# Reading a minibinder interface on ribonuclease VapC

The surface this binder covers on VapC, a ribonuclease from Alphaproteobacteria, is a mostly helical patch of leucines and valines bordered by charged side chains and short loops. The 69-residue minibinder lays its helix 3 across the patch, with helix 1 along one edge.

Target: MTSVVFDASAVLALVRDEPGADKVAPHVGRAAISAVNLQEVVKELLLSGLDEPTTRELLDELRLDVRAHDVAAAYAAAALHAQTRQYGRGLGDRSCLALAMQLGVPALTADREWKKVRVKNLKLEHIR

Starting binder: NKKEKKKLQKLKREMGREAMKIMKDDSLSDDEKEEKLKKLHKKYQKKSPNVEAFNIIYNVFKYRLAASQ

Here is the predicted structure of the unmutated complex.
Amino acid sequence: MTSVVFDASAVLALVRDEPGADKVAPHVGRAAISAVNLQEVVKELLLSGLDEPTTRELLDELRLDVRAHDVAAAYAAAALHAQTRQYGRGLGDRSCLALAMQLGVPALTADREWKKVRVKNLKLEHIR
Amino acid sequence: NKKEKKKLQKLKREMGREAMKIMKDDSLSDDEKEEKLKKLHKKYQKKSPNVEAFNIIYNVFKYRLAASQ
């Protein structure tokens, strides 16, 4: 029962206890994340000094519904290019938005660059 | 230095294991689990100050506990 899609910044705000973490916390156990965004989270945790086994254990505690970036996701993300070219510079941003649209739930973000994003049929929730 | 890095990784794994034992202890109330997690966090901060990984481990379990309430 998925209520939101997390981008990487929402997960990182939670695990770092940054402003807005209290808005992410109610969705723990009820959130999906694109595997592309998970890659960024894992990278940041490894850079913070965790090893891979510990990183896996910690992320398992968050009970993320990890969704593969498959062919359908690729086409859905590509379809967002015209609406997001000024904002989204990476695959991860469009993958997150496409997943949120696919699931019919908001995308949750701490990234201020997303405040300018306007996409039809997409809800963005900003945690700060 | 490889030896110090291995010792630090062992501490990080130990903290994670101790935190999991706290979470799985059904004899503890949520308030008791929260207090034990805070003490665990301080224990590892004293062993190795300025280790961001200890804060991340603590935060994950803190928010996991809050979500189960």

All structures and binding outcomes here come from computation, with nothing measured. Each round makes substitutions in the working design, meaning the best binder so far.

## The hydrophobic patch and its charged rim

Round 1 tries Q9R/I57M. Binder Q9 hydrogen-bonds to the backbone of target G49 and touches D51, while I57 rests on target L50 and L58. Predicted recognition of the target is poorer. M57 keeps both leucines, but R9 has no steady partner and binder R13 loses its salt bridge to target D51, so the trouble may lie in helix 1.

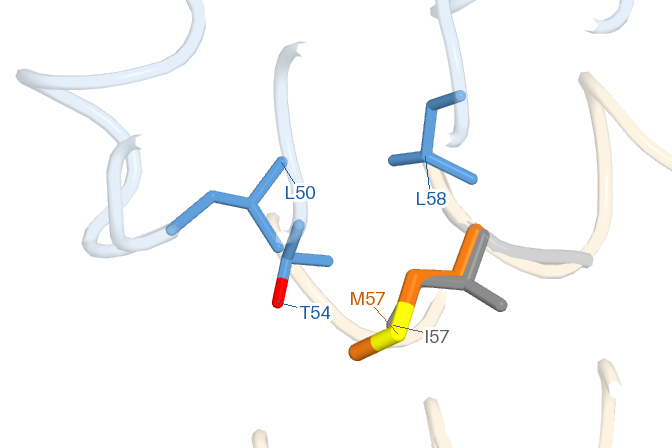
I57M beside target L50, T54 and L58, with the old side chain gray, the new one orange and target residues blue. Here and below, any dashes link polar atoms that lie close in one sampled model; the text follows the consensus of the predictions, so the two can differ.

Round 2 is E52D/Y63M. Binder E52 pairs with target R16 and touches S48; Y63 lies against target L14, A21 and A25 and hydrogen-bonds to D17. The pair produces a large loss in modelled binding. The shorter D52 drops the salt bridge, and M63 keeps only L14 and A25. Either loss could matter.

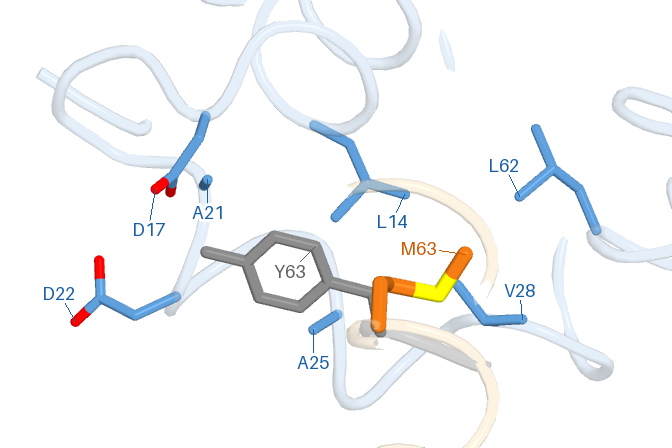
Y63M among target L14, D17, A21 and A25.

Round 3, K12Y/R64N, replaces a lysine bonded to the target G49 backbone and an arginine that pairs with target E61 near the like-charged R63. Per the model, affinity probably stays about the same. Y12 leans on target G49 and L50, and N64 hydrogen-bonds to E61 and R63, suggesting the salt bridge is replaceable.

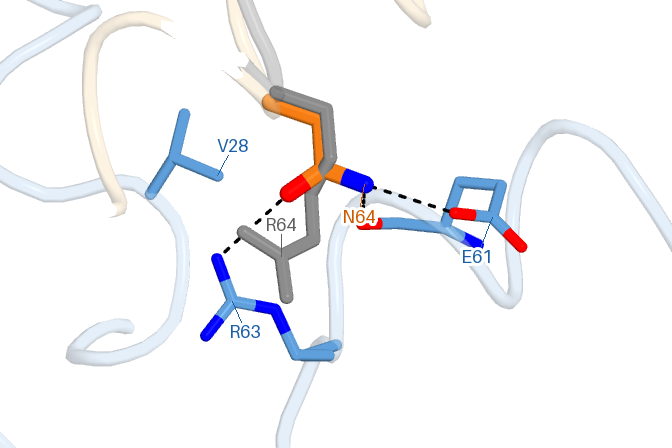
R64N near target V28, E61 and R63.

Round 4 combines E52I/A53P/N59E. Binder E52 pairs with target R16, A53 touches target L50, and N59 hydrogen-bonds to the target V15 backbone. Predicted recognition is far poorer. The binder cannot be placed reliably, so there are no contacts to explain why.

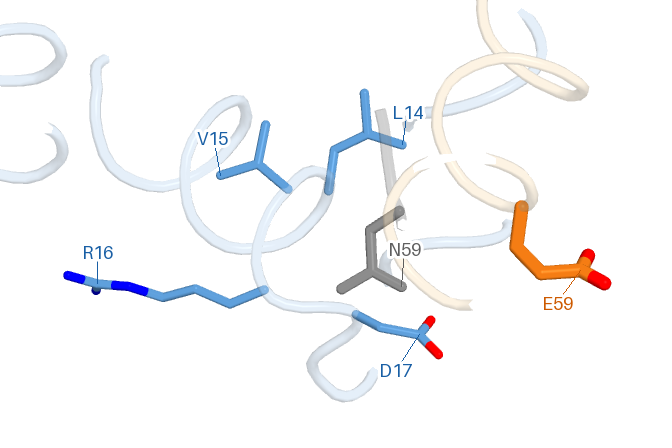
N59E, laid onto the earlier design's pose, near target V15, R16 and D17.

Round 5 tests K12W/E52H/R64E, whose original residues contact target G49, R16 and E61, respectively. Modelled binding falls sharply. W12 adds contacts with target L50 and T54, but H52 loses the salt bridge and E64 puts a carboxylate beside target E61. Poorer charge matching is a plausible cause.

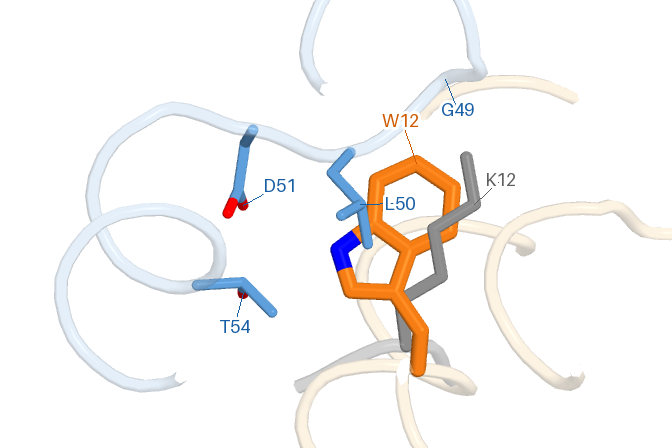
K12W beside target G49, L50, D51 and T54.

Round 6, Q9R/E52R/R64K, again changes partners of target G49, R16 and E61. The model suggests lower affinity. K64 retains the E61 salt bridge, but R9 gives up the G49 hydrogen bond, and R52 now faces target R16, where it is probably repelled.

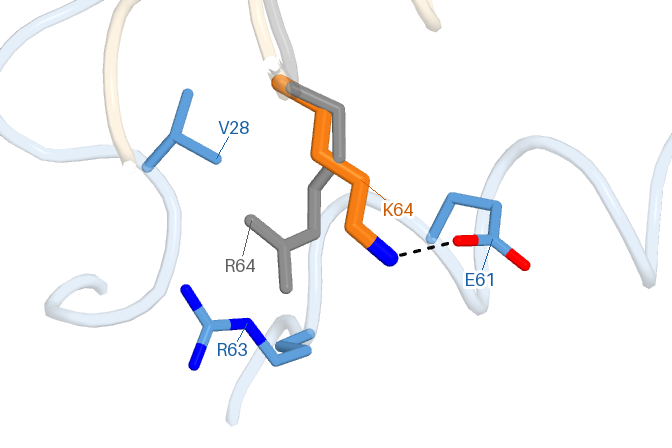
R64K near target V28, E61 and R63.

Round 7 brings N55L/N59R/S68E. Binder N55 grazes target V15, N59 bonds to that residue's backbone, and S68 has no regular partner. Predicted recognition is much poorer. R59 keeps the backbone bond but lies against target R16 and D17, while binder Q9 and K12 lose their bonds to target G49. This may reflect a shift in how the binder sits.

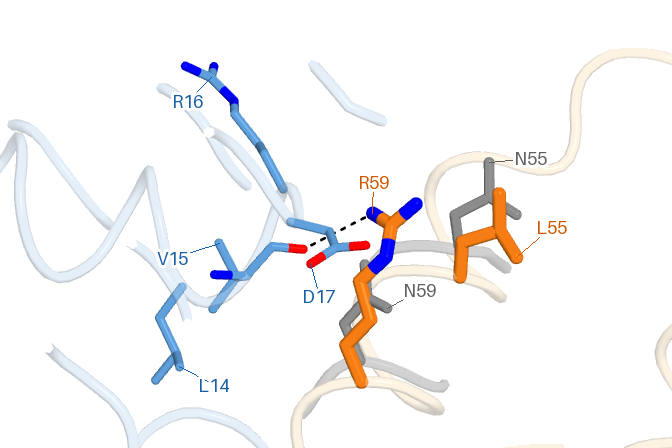
N59R and N55L beside target L14, V15, R16 and D17.

## Along helix 3 and the target's G49 loop

Round 8 is V60I/K62R/R64A. Binder V60 sits on target V15 and L58, while K62 and R64 pair with target D17 and E61. Together the substitutions produce no net change in computed binding. I60 also reaches target L62, R62 keeps its salt bridge, and A64 still touches E61. Again, position 64 seems not to need its charge.

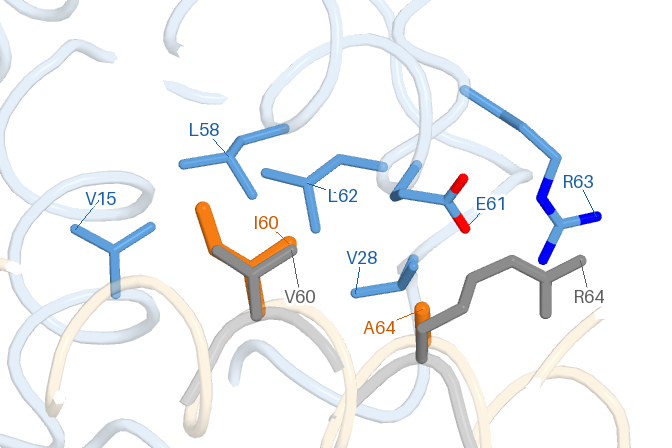
V60I and R64A near target V15, L58, E61 and L62.

Round 9 tries Q9H/A53E, where binder Q9 contacts target G49 and D51, and A53 touches target L50. Per the model, affinity probably drops a long way. H9 only brushes the loop, whereas E53 lies along target S48 to L50 and bonds to the G49 backbone. Holding a carboxylate against leucine and backbone carbonyls may cost more than that bond returns.

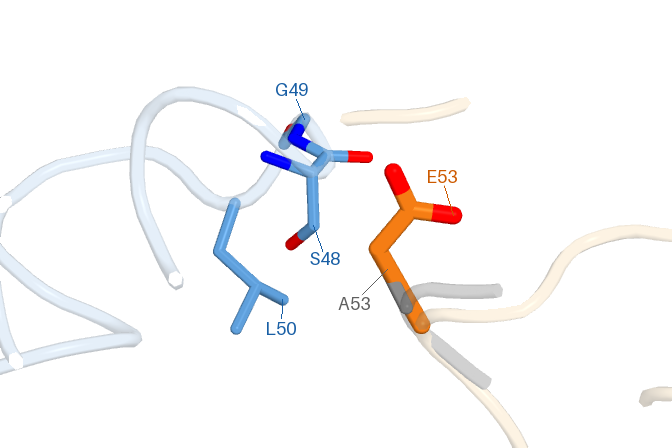
A53E beside target S48, G49 and L50.

Round 10, V60I/Y63F, changes the valine on target V15 and L58 and the tyrosine bonded to target D17. Predicted recognition is poorer. F63 preserves the ring contacts but has no hydroxyl for D17. Since I60 makes the same contacts as in the neutral round 8, the missing hydrogen bond is the likelier cause.

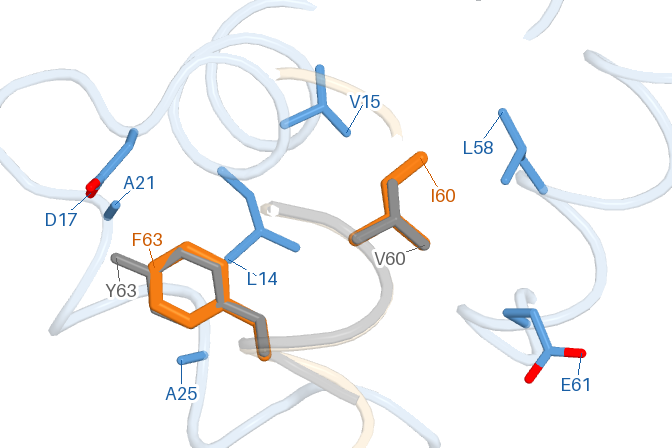
Y63F and V60I among target L14, V15, D17, A21, A25 and L58.

Round 11, E52P/R64H, replaces the salt-bridge partners of target R16 and E61. The pair produces a loss in modelled binding. H64 still hydrogen-bonds to E61, while P52 merely grazes target S48. Given the tolerance seen at 64, losing E52 looks the more probable cause.

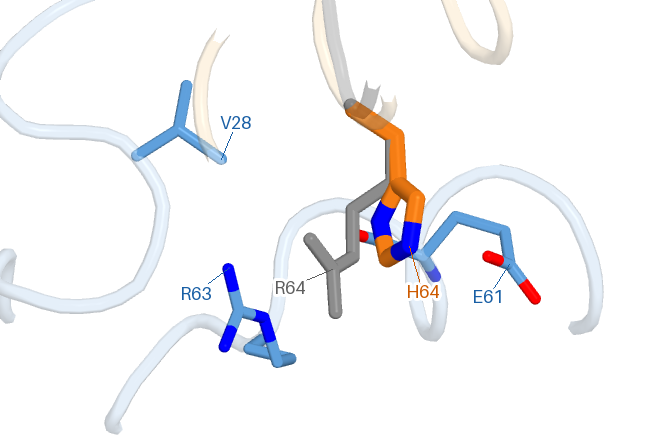
R64H near target V28, E61 and R63.

## The helix 1 edge and its neighbours

Round 12 tests G16A/R64A. Binder G16 has no steady contact, and R64 pairs with target E61. The model suggests higher affinity, and this becomes the working design. A16 brushes target T54 and E57, and A64 rests on E61. Alanine may steady helix 1 better than glycine, and removing the arginine may ease repulsion from target R63, but neither effect is isolated.

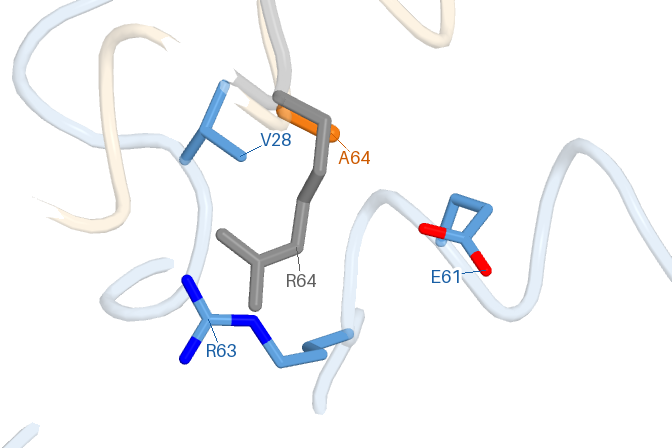
R64A near target V28, E61 and R63.

Round 13 tries Q9K/K12A/A53P. Binder Q9 and K12 both bond to the target G49 backbone, and A53 touches target L50. Predicted recognition is better, so all three carry forward. K9 and A12 only skim the loop, P53 keeps L50, and binder E52 gains contact with target S48. These contacts hardly explain the gain, though proline might stiffen the start of helix 3.

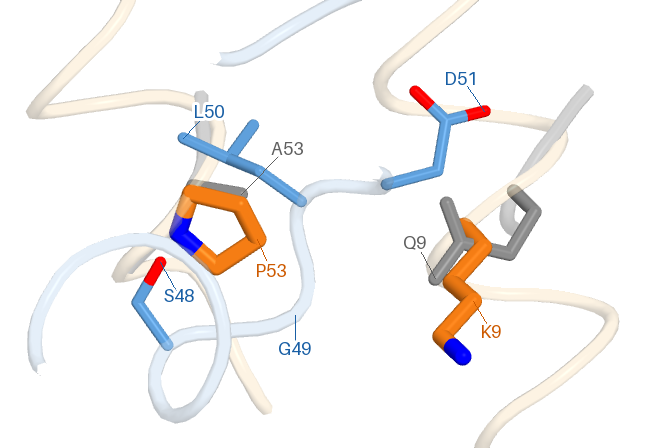
A53P and Q9K beside target S48, G49, L50 and D51.

Round 14 is L8G/V60I. Binder L8 grazes target S48 and G49, and V60 now touches target V15, L58 and L62. Computed binding shows no net change, and neither substitution is kept. G8 just brushes G49, and I60 meets the same residues as valine, so its extra carbon appears to add little.

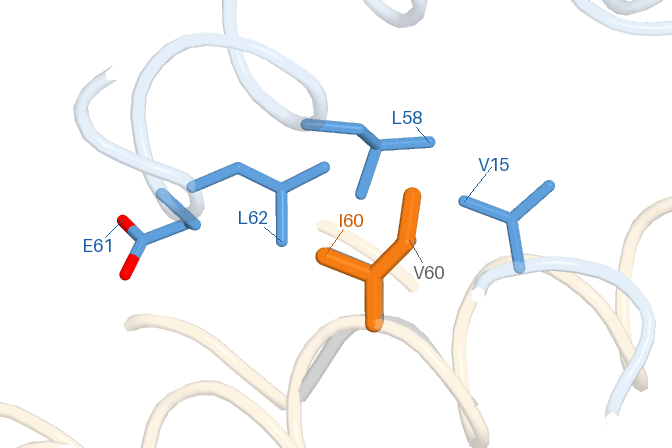
V60I among target V15, L58, E61 and L62.

## The centre and ends of helix 3

Round 15 combines V60N/Y63L/A64R. Binder V60 sits on the hydrophobic patch, Y63 spans target L14, D17, A21 and A25, and A64 touches target E61. Per the model, affinity probably falls steeply. R64 restores its salt bridge, but N60 retains only target L58, L63 only target L14, and binder K62 loses D17. Poorer hydrophobic coverage is a likely reason.

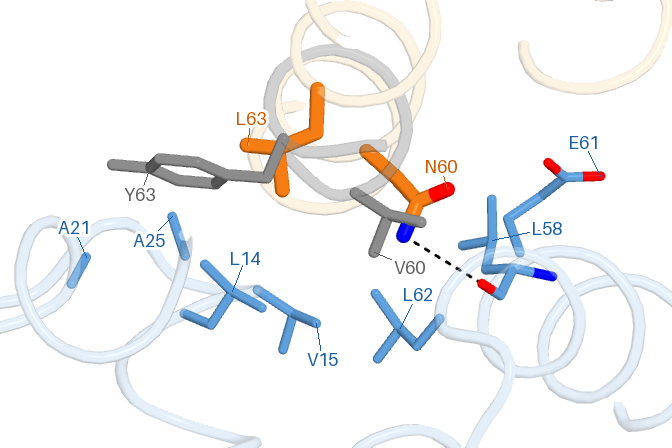
V60N and Y63L among target L14, V15, A21, A25, L58 and L62.

Round 16, P53W/A64H, replaces residues resting on target L50 and E61. Predicted recognition is far poorer. Yet W53 hydrogen-bonds to the target S48 backbone, H64 bonds to E61, and binder E52 pairs with target R16. The contacts do not explain the loss; perhaps tryptophan is too bulky beside the loop.

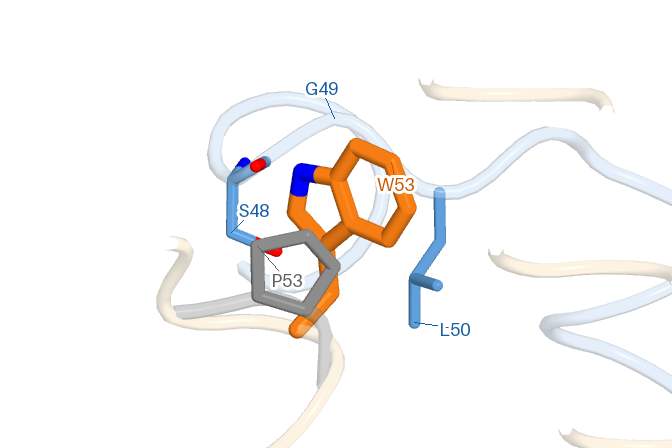
P53W beside target S48, G49 and L50.

Round 17 tests A16S/N59T. Binder A16 grazes target T54, and N59 bonds to the target V15 backbone. Modelled binding is essentially unchanged, so the working design stays. S16 hydrogen-bonds to target E57, and T59 touches V15 and D17 without the backbone bond, which may be dispensable or compensated for.

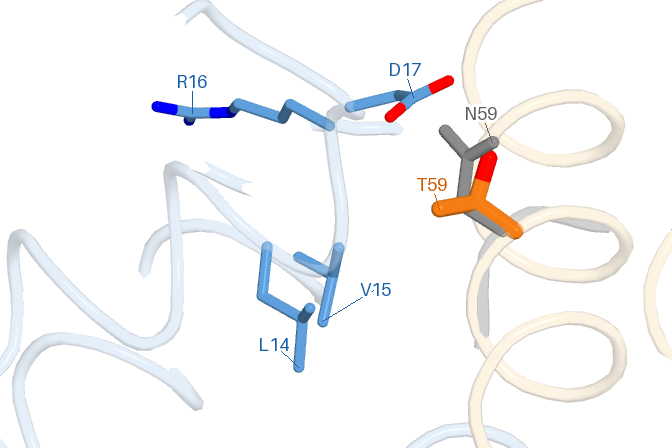
N59T beside target L14, V15, R16 and D17.

Round 18 is A16N/E52D/A67V, at positions touching target T54 (lightly), S48 and V28, respectively. The model suggests much lower affinity. N16 bonds to target E57 and V67 keeps V28, but D52 scarcely reaches S48 and binder A64 loses target E61. The shorter acid, or added bulk at 16 or 67, could be responsible.

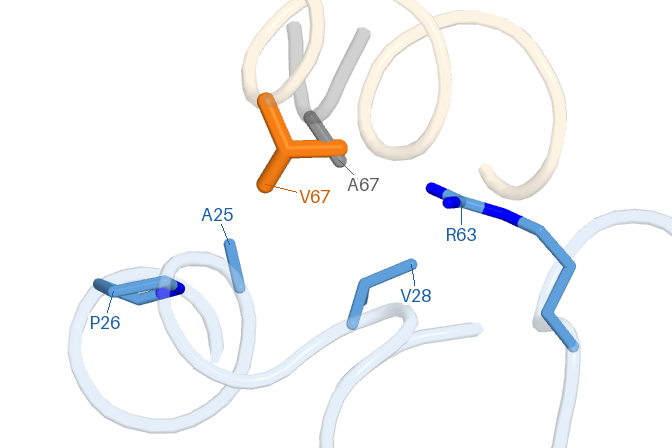
A67V near target A25, P26, V28 and R63.

## The whole interface

The best design overall comes from round 13. It carries Q9K/K12A/G16A/A53P/R64A and is predicted to bind better than the start, with a confidently modelled interface.

Final binder: NKKEKKKLKKLAREMAREAMKIMKDDSLSDDEKEEKLKKLHKKYQKKSPNVEPFNIIYNVFKYALAASQ

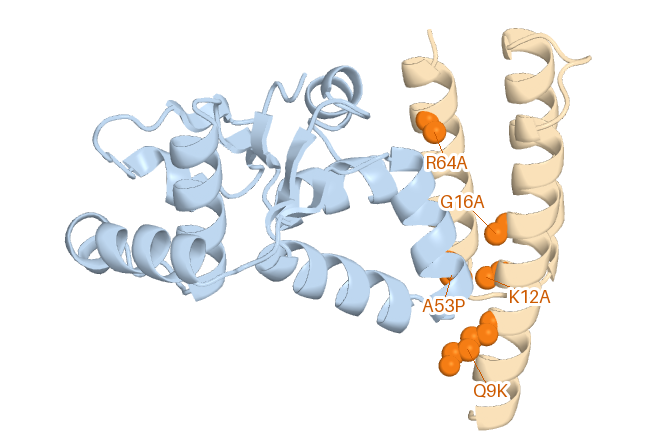
The final complex, with the target pale blue, the binder pale orange and side chains that differ from the start as orange spheres.

The predictions favor a hydrophobic face on helix 3, with binder I56, I57, V60 and F61 covering target V15, L45, L50, L58 and L62. Isoleucine also seems acceptable at 60. Tyrosine suits binder position 63, offering both a ring for packing and a hydroxyl for target D17. At the rim, binder R13 and K62 supply positive partners for target D51 and D17. Glutamate looks safest at 52: every variant replacing it fares worse, although none changes it alone and the final model lacks its salt bridge.

The favored combinations have compact residues at the binder's edges: alanine at 12, 16 and 64, and proline at 53. With the caution that substitutions always come in groups here, the predictions argue against like charges facing target R16 or E61, a bulky or acidic residue at binder 53, a polar one at 60, and giving up the tyrosine at 63.